# Mutating a nanobody against an ABM domain protein

The target is an ABM domain-containing protein from Actinomycetes, or possibly one domain of it: MPVMEVTRLRVASDKAAALGEARPAMLAAFSERPGFVRADLVRLSENEWLDLIVWESSADFAESRRRGADSPAVATFFAAIDAVIAGEEGQLWEA

The starting binder is a nanobody (VHH): QVQLQESGGGLVQPGGSLRLSCAASGTLFYYSATGWYRQAPGKERELVASIASDGNIKYAESVEGRFTISRDNVKNTLYLQMNSLKPEDTAMYYCRDEGTDSWGQGTQVTVSS

This is the structural model for those sequences.
Amino acid sequence: MPVMEVTRLRVASDKAAALGEARPAMLAAFSERPGFVRADLVRLSENEWLDLIVWESSADFAESRRRGADSPAVATFFAAIDAVIAGEEGQLWEA
Amino acid sequence: QVQLQESGGGLVQPGGSLRLSCAASGTLFYYSATGWYRQAPGKERELVASIASDGNIKYAESVEGRFTISRDNVKNTLYLQMNSLKPEDTAMYYCRDEGTDSWGQGTQVTVSS
Repeated sequence: MPVMEVTRLRVASDKAAALGEARPAMLAAFSERPGFVRADLVRLSENEWLDLIVWESSADFAESRRRGADSPAVATFFAAIDAVIAGEEGQLWEA
Repeated sequence: QVQLQESGGGLVQPGGSLRLSCAASGTLFYYSATGWYRQAPGKERELVASIASDGNIKYAESVEGRFTISRDNVKNTLYLQMNSLKPEDTAMYYCRDEGTDSWGQGTQVTVSS
């Protein structure tokens, strides 16, 4: 059952460019993780972002959490984030 | 919102060991800079150990080699393994999420014979 990682992020406005620039390499690294399907990075306001990542299963998402910032590409992306405001896992309900 | 709850403190003899835990809800630690702080009576709260958002770890000089910070990203829990405990390690220990500036209520560690 596919799941969606839903993460609300605080990112200082002066880090927005660094976040965006680090995203392609971070996604390349994530695409090598088991069960990665797709991701969308959404800017909600000047300092608030939403990261939406689809995994094939809850177990694949759990493995991704276990790996964390396991490469320079992922670490660089995470370093641009000031805070995780909220984080959730939901079952993907496609129309 | 973000809630942090420490556990694992207690009374131990010098040379003993304790493992502190900090369970988090309302946030995902694996994106966040997190750490352990301590405050002895009459002293300022001080950093003990931290994990940056990029995974970089730092220790206070007074605990390096004796304490180990770790994080279980699946359980969303921060740990502090404290070995070779000394009386000067006696303090209230606090878990902190740096990005939200959130603190737990603390867990007491007392080292005495």

The site spans target strands, which carry E5, T7, R10 and the stretch from D82 to E89, and helices, which carry F61, R65 and F78. The nanobody meets it mainly through CDR1, with further contacts from CDR2, CDR3 and framework residues N73 and V74. Residues are numbered sequentially along each chain, without an antibody numbering scheme. Every structure and outcome here is a computed prediction, untested by experiment.

Each design adds mutations to the working design, meaning the best one so far, which at first is the starting nanobody.

## CDR1 and the edge of the target's strands

The first design combines G26A and Y31F in CDR1. Binder G26 grazes target I85, A86 and G87, while Y31 hydrogen-bonds to target E5 and lies against T7, L9, F78, I81 and V84. The pair is predicted to bind about as well as the start and is not kept. The nanobody sits differently, with A26 against target A79. F31 retains F78, I81 and V84 and forms a backbone hydrogen bond with target A69, so new contacts may offset the lost bond to E5.

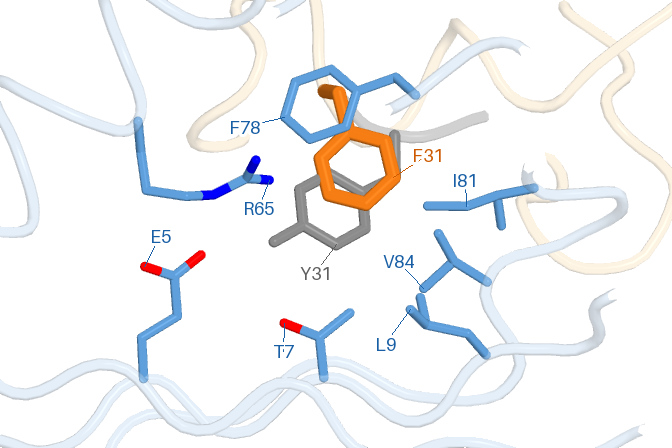
Y31F near target E5, F78 and V84, with the old side chain in gray, the new one in orange and target residues in blue. Throughout, dashed lines are the polar contacts of just the one model drawn; the description keeps to bonds found in a majority of the models.

Next, T27I and T100I replace two threonines. Binder T27 hydrogen-bonds to the backbone of target V84, and T100 in CDR3 brushes R10, A83 and V84. This design is predicted to bind worse. It has no reliable placement on the target, so its contacts cannot be read, though isoleucine lacks the hydroxyl that a threonine can offer to a backbone.

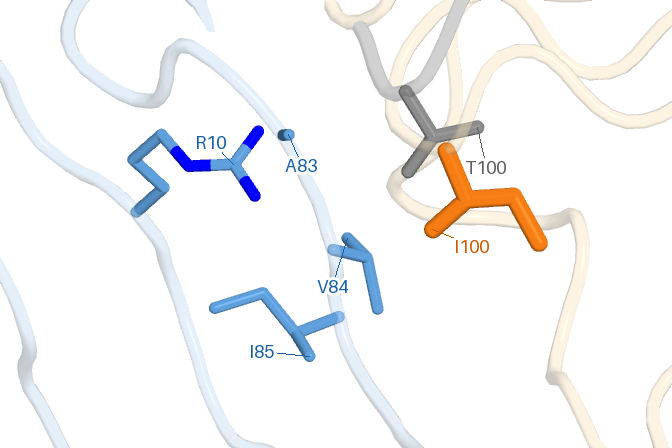
T100I beside target R10, A83, V84 and I85.

L28N and Y31G alter the binder leucine resting on target G87 and the tyrosine lying among F78, I81 and V84. Together they are predicted to destabilize the complex, and no clear binding mode emerges. Both remove nonpolar surface, and glycine may also loosen the loop.

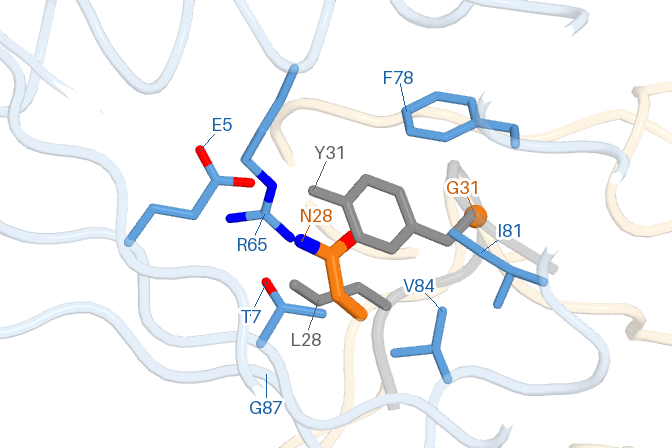
Y31G and L28N with target E5, F78, V84 and G87.

## CDR2, CDR3 and the flanks of the site

T34N changes a CDR1 residue with no lasting target contact, and D54A shortens a CDR2 residue that leans on target A75. The nanobody is predicted to bind worse, and its position becomes uncertain. The cause could be lost contact with the helix or a change in the support beneath CDR1.

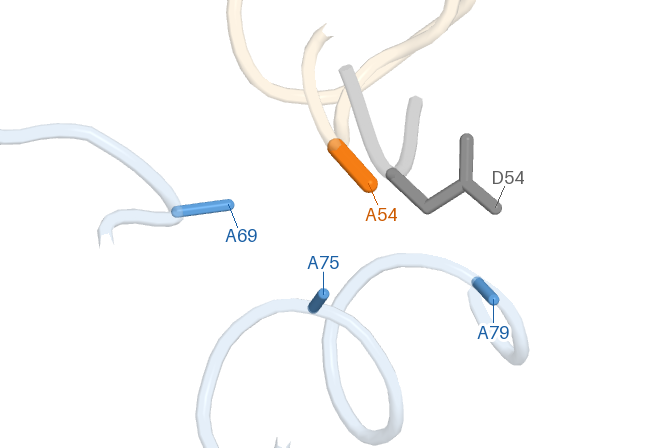
D54A near target A69, A75 and A79.

Another design pairs L28V with G99W. Binder L28 touches target G87, and the backbone of G99 in CDR3 hydrogen-bonds to target R10. Predicted binding is worse, with no dependable structure. Valine has less reach than leucine, and tryptophan may be hard to fit where there was no side chain.

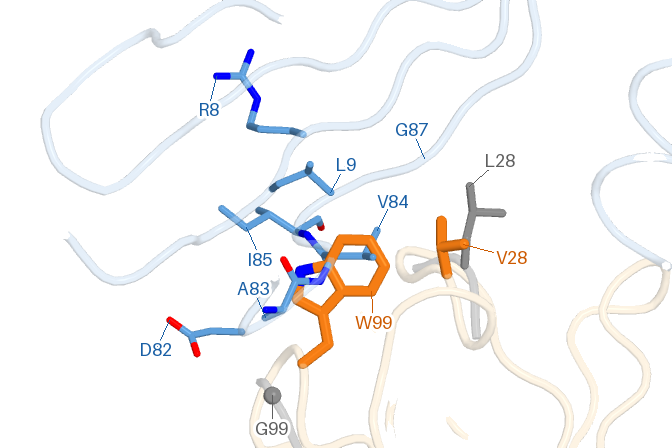
G99W and L28V laid onto the working design's pose, near target D82, A83, V84 and G87.

Y30Q and S53Y act on two binder neighbours of target F78. Y30 lies against it and R65 while hydrogen-bonding to E5, and S53 bonds to its backbone. The mutations are predicted to destabilize the complex, leaving its geometry unresolved. Glutamine can still form hydrogen bonds but probably cannot replace the ring's packing, and tyrosine at 53 may crowd the helix.

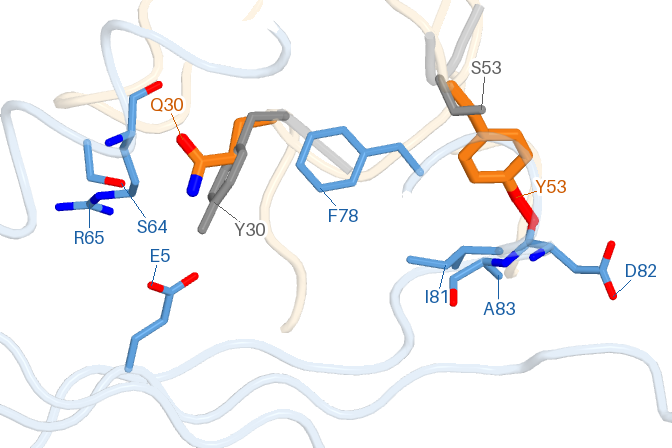
Y30Q and S53Y around target E5, R65, F78 and I81.

## CDR1 and the nonpolar patch at F78 and V84

G26E comes with Y31T, changing the binder glycine that skims target I85 to G87 and the tyrosine that links E5 to the nonpolar patch. The resulting nanobody is predicted to bind worse and cannot be placed with confidence. Threonine may be too small or polar for the patch, or glutamate may disturb the loop.

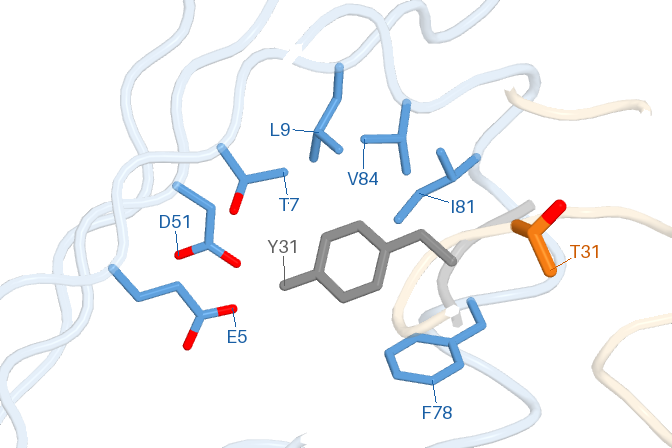
Y31T among target E5, T7, F78, I81 and V84.

Y31I is combined with N56S. Binder Y31 again starts out bonded to target E5 and packed into the patch, whereas N56 in CDR2 has no consistent partner. This design is predicted to bind far better and becomes the working design, carrying both mutations forward.

I31 contacts target F78 and V84 without any bond to E5, and S56 still makes no steady contact. Elsewhere, binder L28 gains packing against target T7, and S53 against F78. A compact, branched hydrophobe at 31 may let the neighbouring residues settle closer, although a contribution from N56S cannot be excluded.

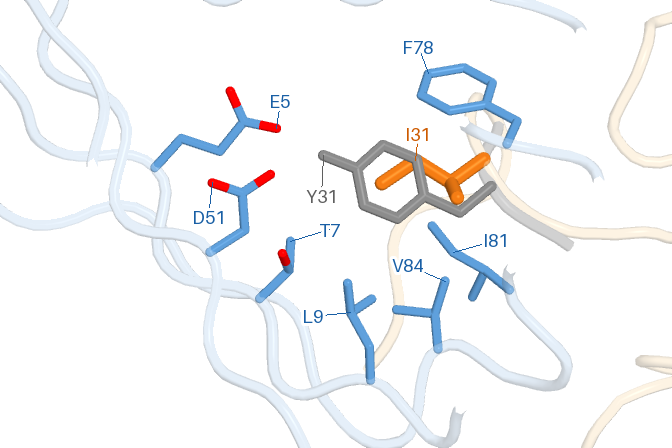
Y31I among target E5, T7, F78, I81 and V84.

On this new background, L28F and Y30W enlarge two CDR1 side chains. L28 now touches target T7, F61 and G87, while Y30 bonds to E5 and rests on R65 and F78. The pair is predicted to destabilize the complex greatly, and no trustworthy arrangement is found. One or both larger rings may not fit, and tryptophan gives up the tyrosine hydroxyl.

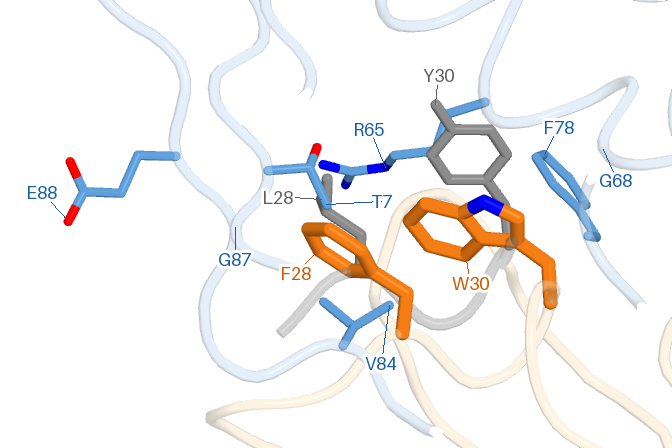
Y30W and L28F near target T7, R65, F78 and G87.

L28K and I31F replace the binder leucine against target T7, F61 and G87 and the isoleucine against F78 and V84. Binding is predicted to be far worse, with the nanobody's orientation undefined. Lysine would bring a positive charge into a partly nonpolar spot near target R65, and a ring at 31 may undo the fit that isoleucine allows.

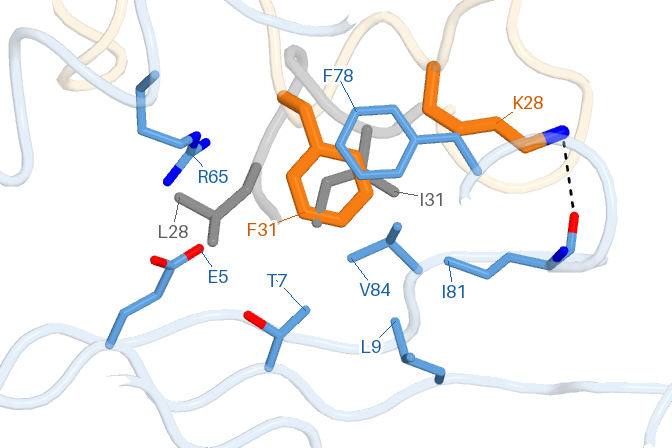
I31F and L28K with target T7, R65, F78 and V84.

T27Y accompanies I31L. Binder T27 bonds to the backbone of target V84, and I31 sits against F78 and V84. The design is predicted to bind far worse. Y27 reaches target R65, E88 and E89, and L31 keeps the partners of isoleucine, but binder L28 loses its packing on T7 and S53 its packing on F78. These are the contacts that arrived with Y31I and N56S, suggesting that one or both mutations unseat the loops.

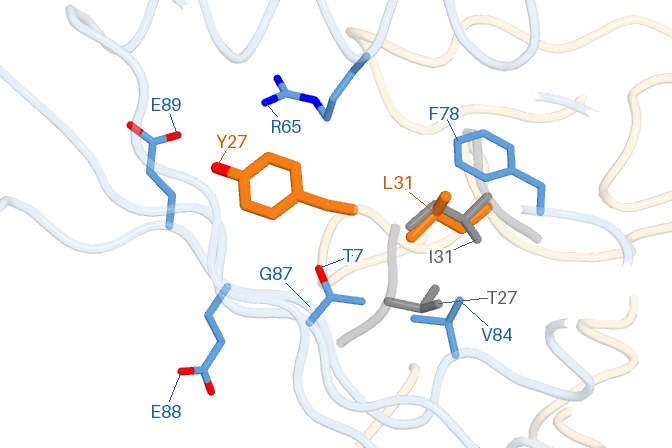
I31L and T27Y beside target R65, F78, V84, E88 and E89.

## CDR1 between G87 and the R65 helix

The next mutations are G26N and L28F. In the working design, G26 shares a backbone hydrogen bond with target G87, and L28 contacts T7, F61 and G87. They are predicted to stabilize the complex, and both join the working design.

N26 preserves the backbone bond, and F28 lies against target F61, R65, G87 and E88, while binder D54 loses its packing on A75. The broad ring plausibly bridges helix and strand better than leucine, though its effect is not separated from that of N26. Since F28 is accommodated here, Y30W becomes the likelier problem in the earlier L28F design.

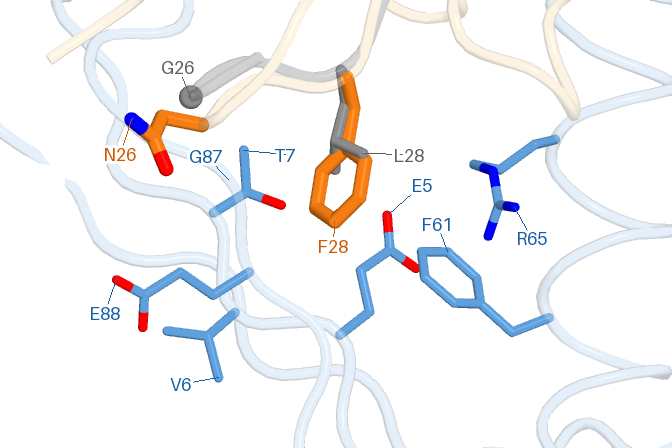
L28F and G26N near target F61, R65, G87 and E88.

Y30T and G99F follow. Binder Y30 now rests on target R65, G68 and F78 and still bonds to E5, and G99 retains its backbone bond to R10. This nanobody is predicted to bind far worse and has no well-defined pose. Threonine is probably too short to span the tyrosine's partners, and phenylalanine may displace CDR3.

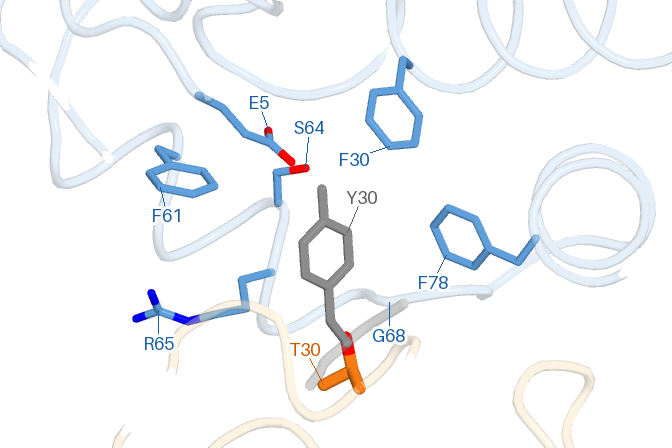
Y30T with target E5, R65, G68 and F78.

Y30M and G99L put flexible hydrophobes at the same binder positions, replacing the partners of target E5 and R10. A large destabilization is predicted, again without a reliable structure. Methionine offers length but neither ring nor hydroxyl, so nonpolar character alone may be insufficient at 30. Leucine at 99 could also be responsible.

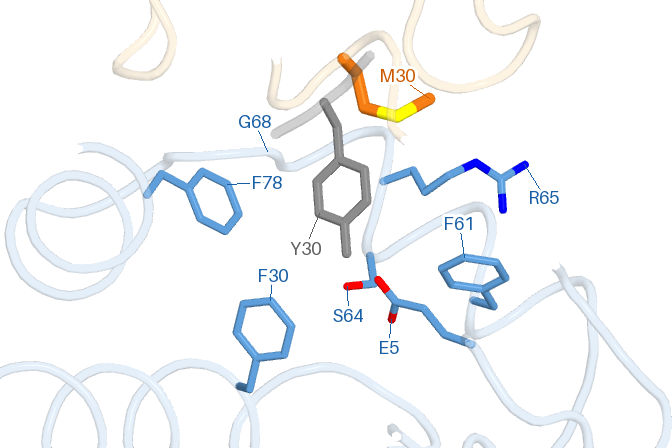
Y30M laid onto the working design's pose, near target E5, R65, G68 and F78.

F28L and I31Y restore two starting residues, replacing the binder ring against target F61, R65, G87 and E88 and the isoleucine against F78 and V84. The reversion is predicted to bind far worse. L28 reaches only F61 and G87, while Y31 hydrogen-bonds to target T7 and touches L9, F78, I81 and V84. Binder N26 loses its bond to G87, and Y30 its contact with G68.

Tyrosine thus touches more of the target than isoleucine, apparently at a cost to the rest of the loop. N26 and S56 are still present, which points to F28 and I31, taken together, as important to the predicted gains.

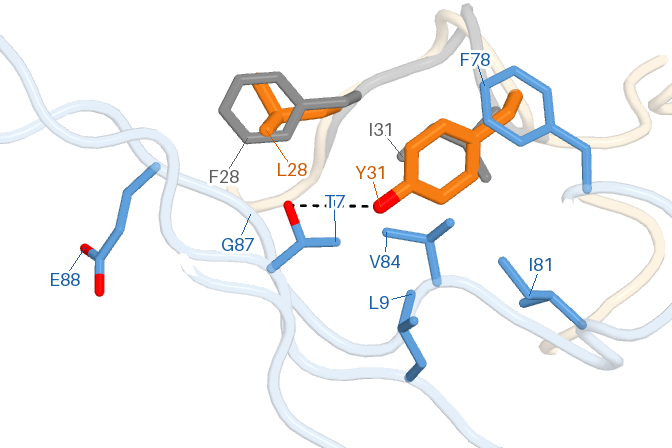
F28L and I31Y among target T7, F78, V84, G87 and E88.

## The rim from A75 to A83 and R10

Y30T appears again, now with D54V. Binder Y30 engages target E5, R65, G68 and F78, whereas D54 only grazes A69 and A75. The pair is predicted to destabilize the complex severely, and the binding mode is unclear. Loss of the tyrosine is the simplest explanation for both Y30T designs, although neither tests it alone.

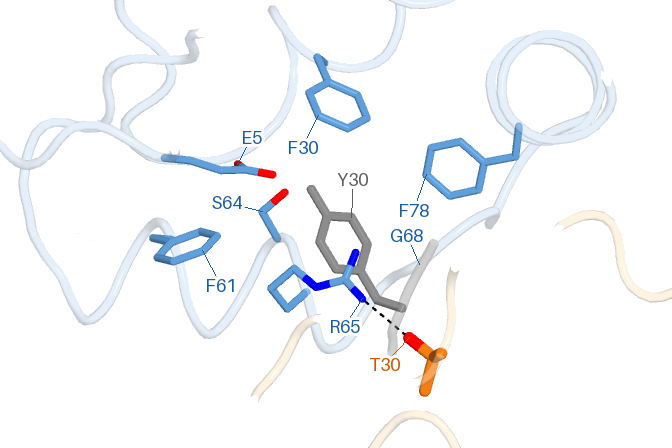
Y30T beside target E5, F61, R65 and F78.

S53R and G99F add bulk to CDR2 and CDR3. Binder S53 lightly touches target A69, F78 and A79, and G99 bonds to R10. The design is predicted to bind far worse. R53 packs against target F78 and I81 and hydrogen-bonds to their backbones, while F99 meets D82 and A83 but lacks the bond to R10. The added contacts do not explain the decline, but the missing bond might.

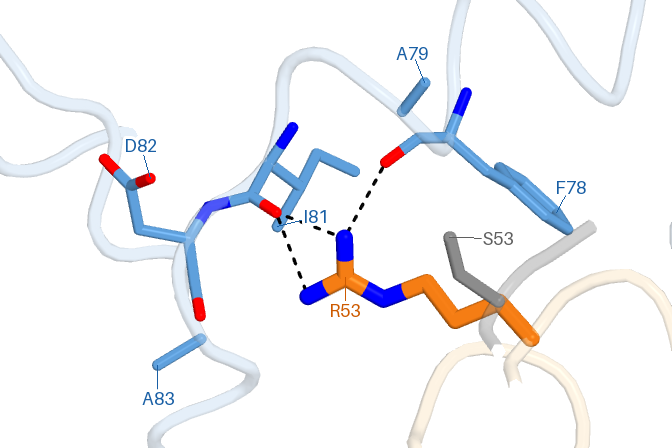
S53R near target F78, A79, I81 and D82.

T27S and G99S are small changes, to a binder threonine that now just brushes target V84 and G87 and to the glycine bonded to R10. They are predicted to destabilize the complex greatly. S27 keeps the same light contacts, whereas S99 rests on target A83 without the R10 bond. This suggests that even a small side chain at 99 disturbs a backbone arrangement that glycine permits, though T27S may contribute.

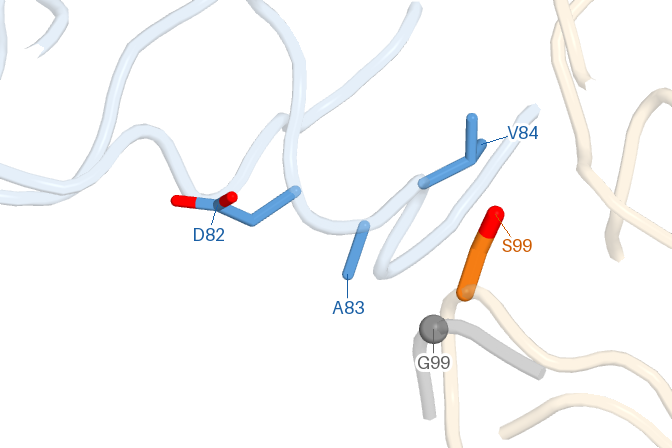
G99S beside target D82, A83 and V84.

## What the target wants from a binder

The best design overall carries G26N, L28F, Y31I and N56S and is predicted to bind far better than the start: QVQLQESGGGLVQPGGSLRLSCAASNTFFYISATGWYRQAPGKERELVASIASDGSIKYAESVEGRFTISRDNVKNTLYLQMNSLKPEDTAMYYCRDEGTDSWGQGTQVTVSS

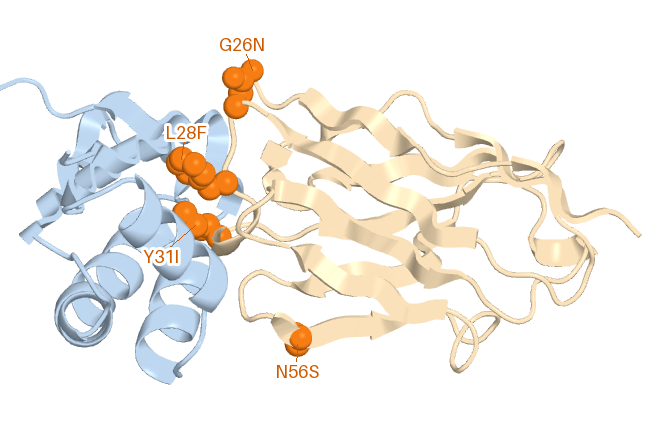
The final complex, with the target in pale blue, the binder in pale orange and side chains that differ from the start as orange spheres.

The predictions favor an interface carried by CDR1. They point to phenylalanine at binder position 28, between the target's F61 and R65 and the strand at G87 and E88. At 30 they favor tyrosine, whose ring meets R65 and F78 and whose hydroxyl can reach E5. At 31 they favor the compact hydrophobe isoleucine against F78 and V84.

Around this core, the favored design keeps backbone hydrogen bonds from binder N26 to target G87 and from G99 to R10. Its framework N73 and V74 contact the R65 helix, but are never varied.

The predictions disfavor designs that replace Y30 or T27, add any side chain at 99, put a polar or charged residue at 28, or shrink 31 to glycine or threonine. Because the mutations come in pairs, each single-position preference is an inference. Across these designs, extra contacts at one residue appear to matter less than preserving the fit of its neighbours.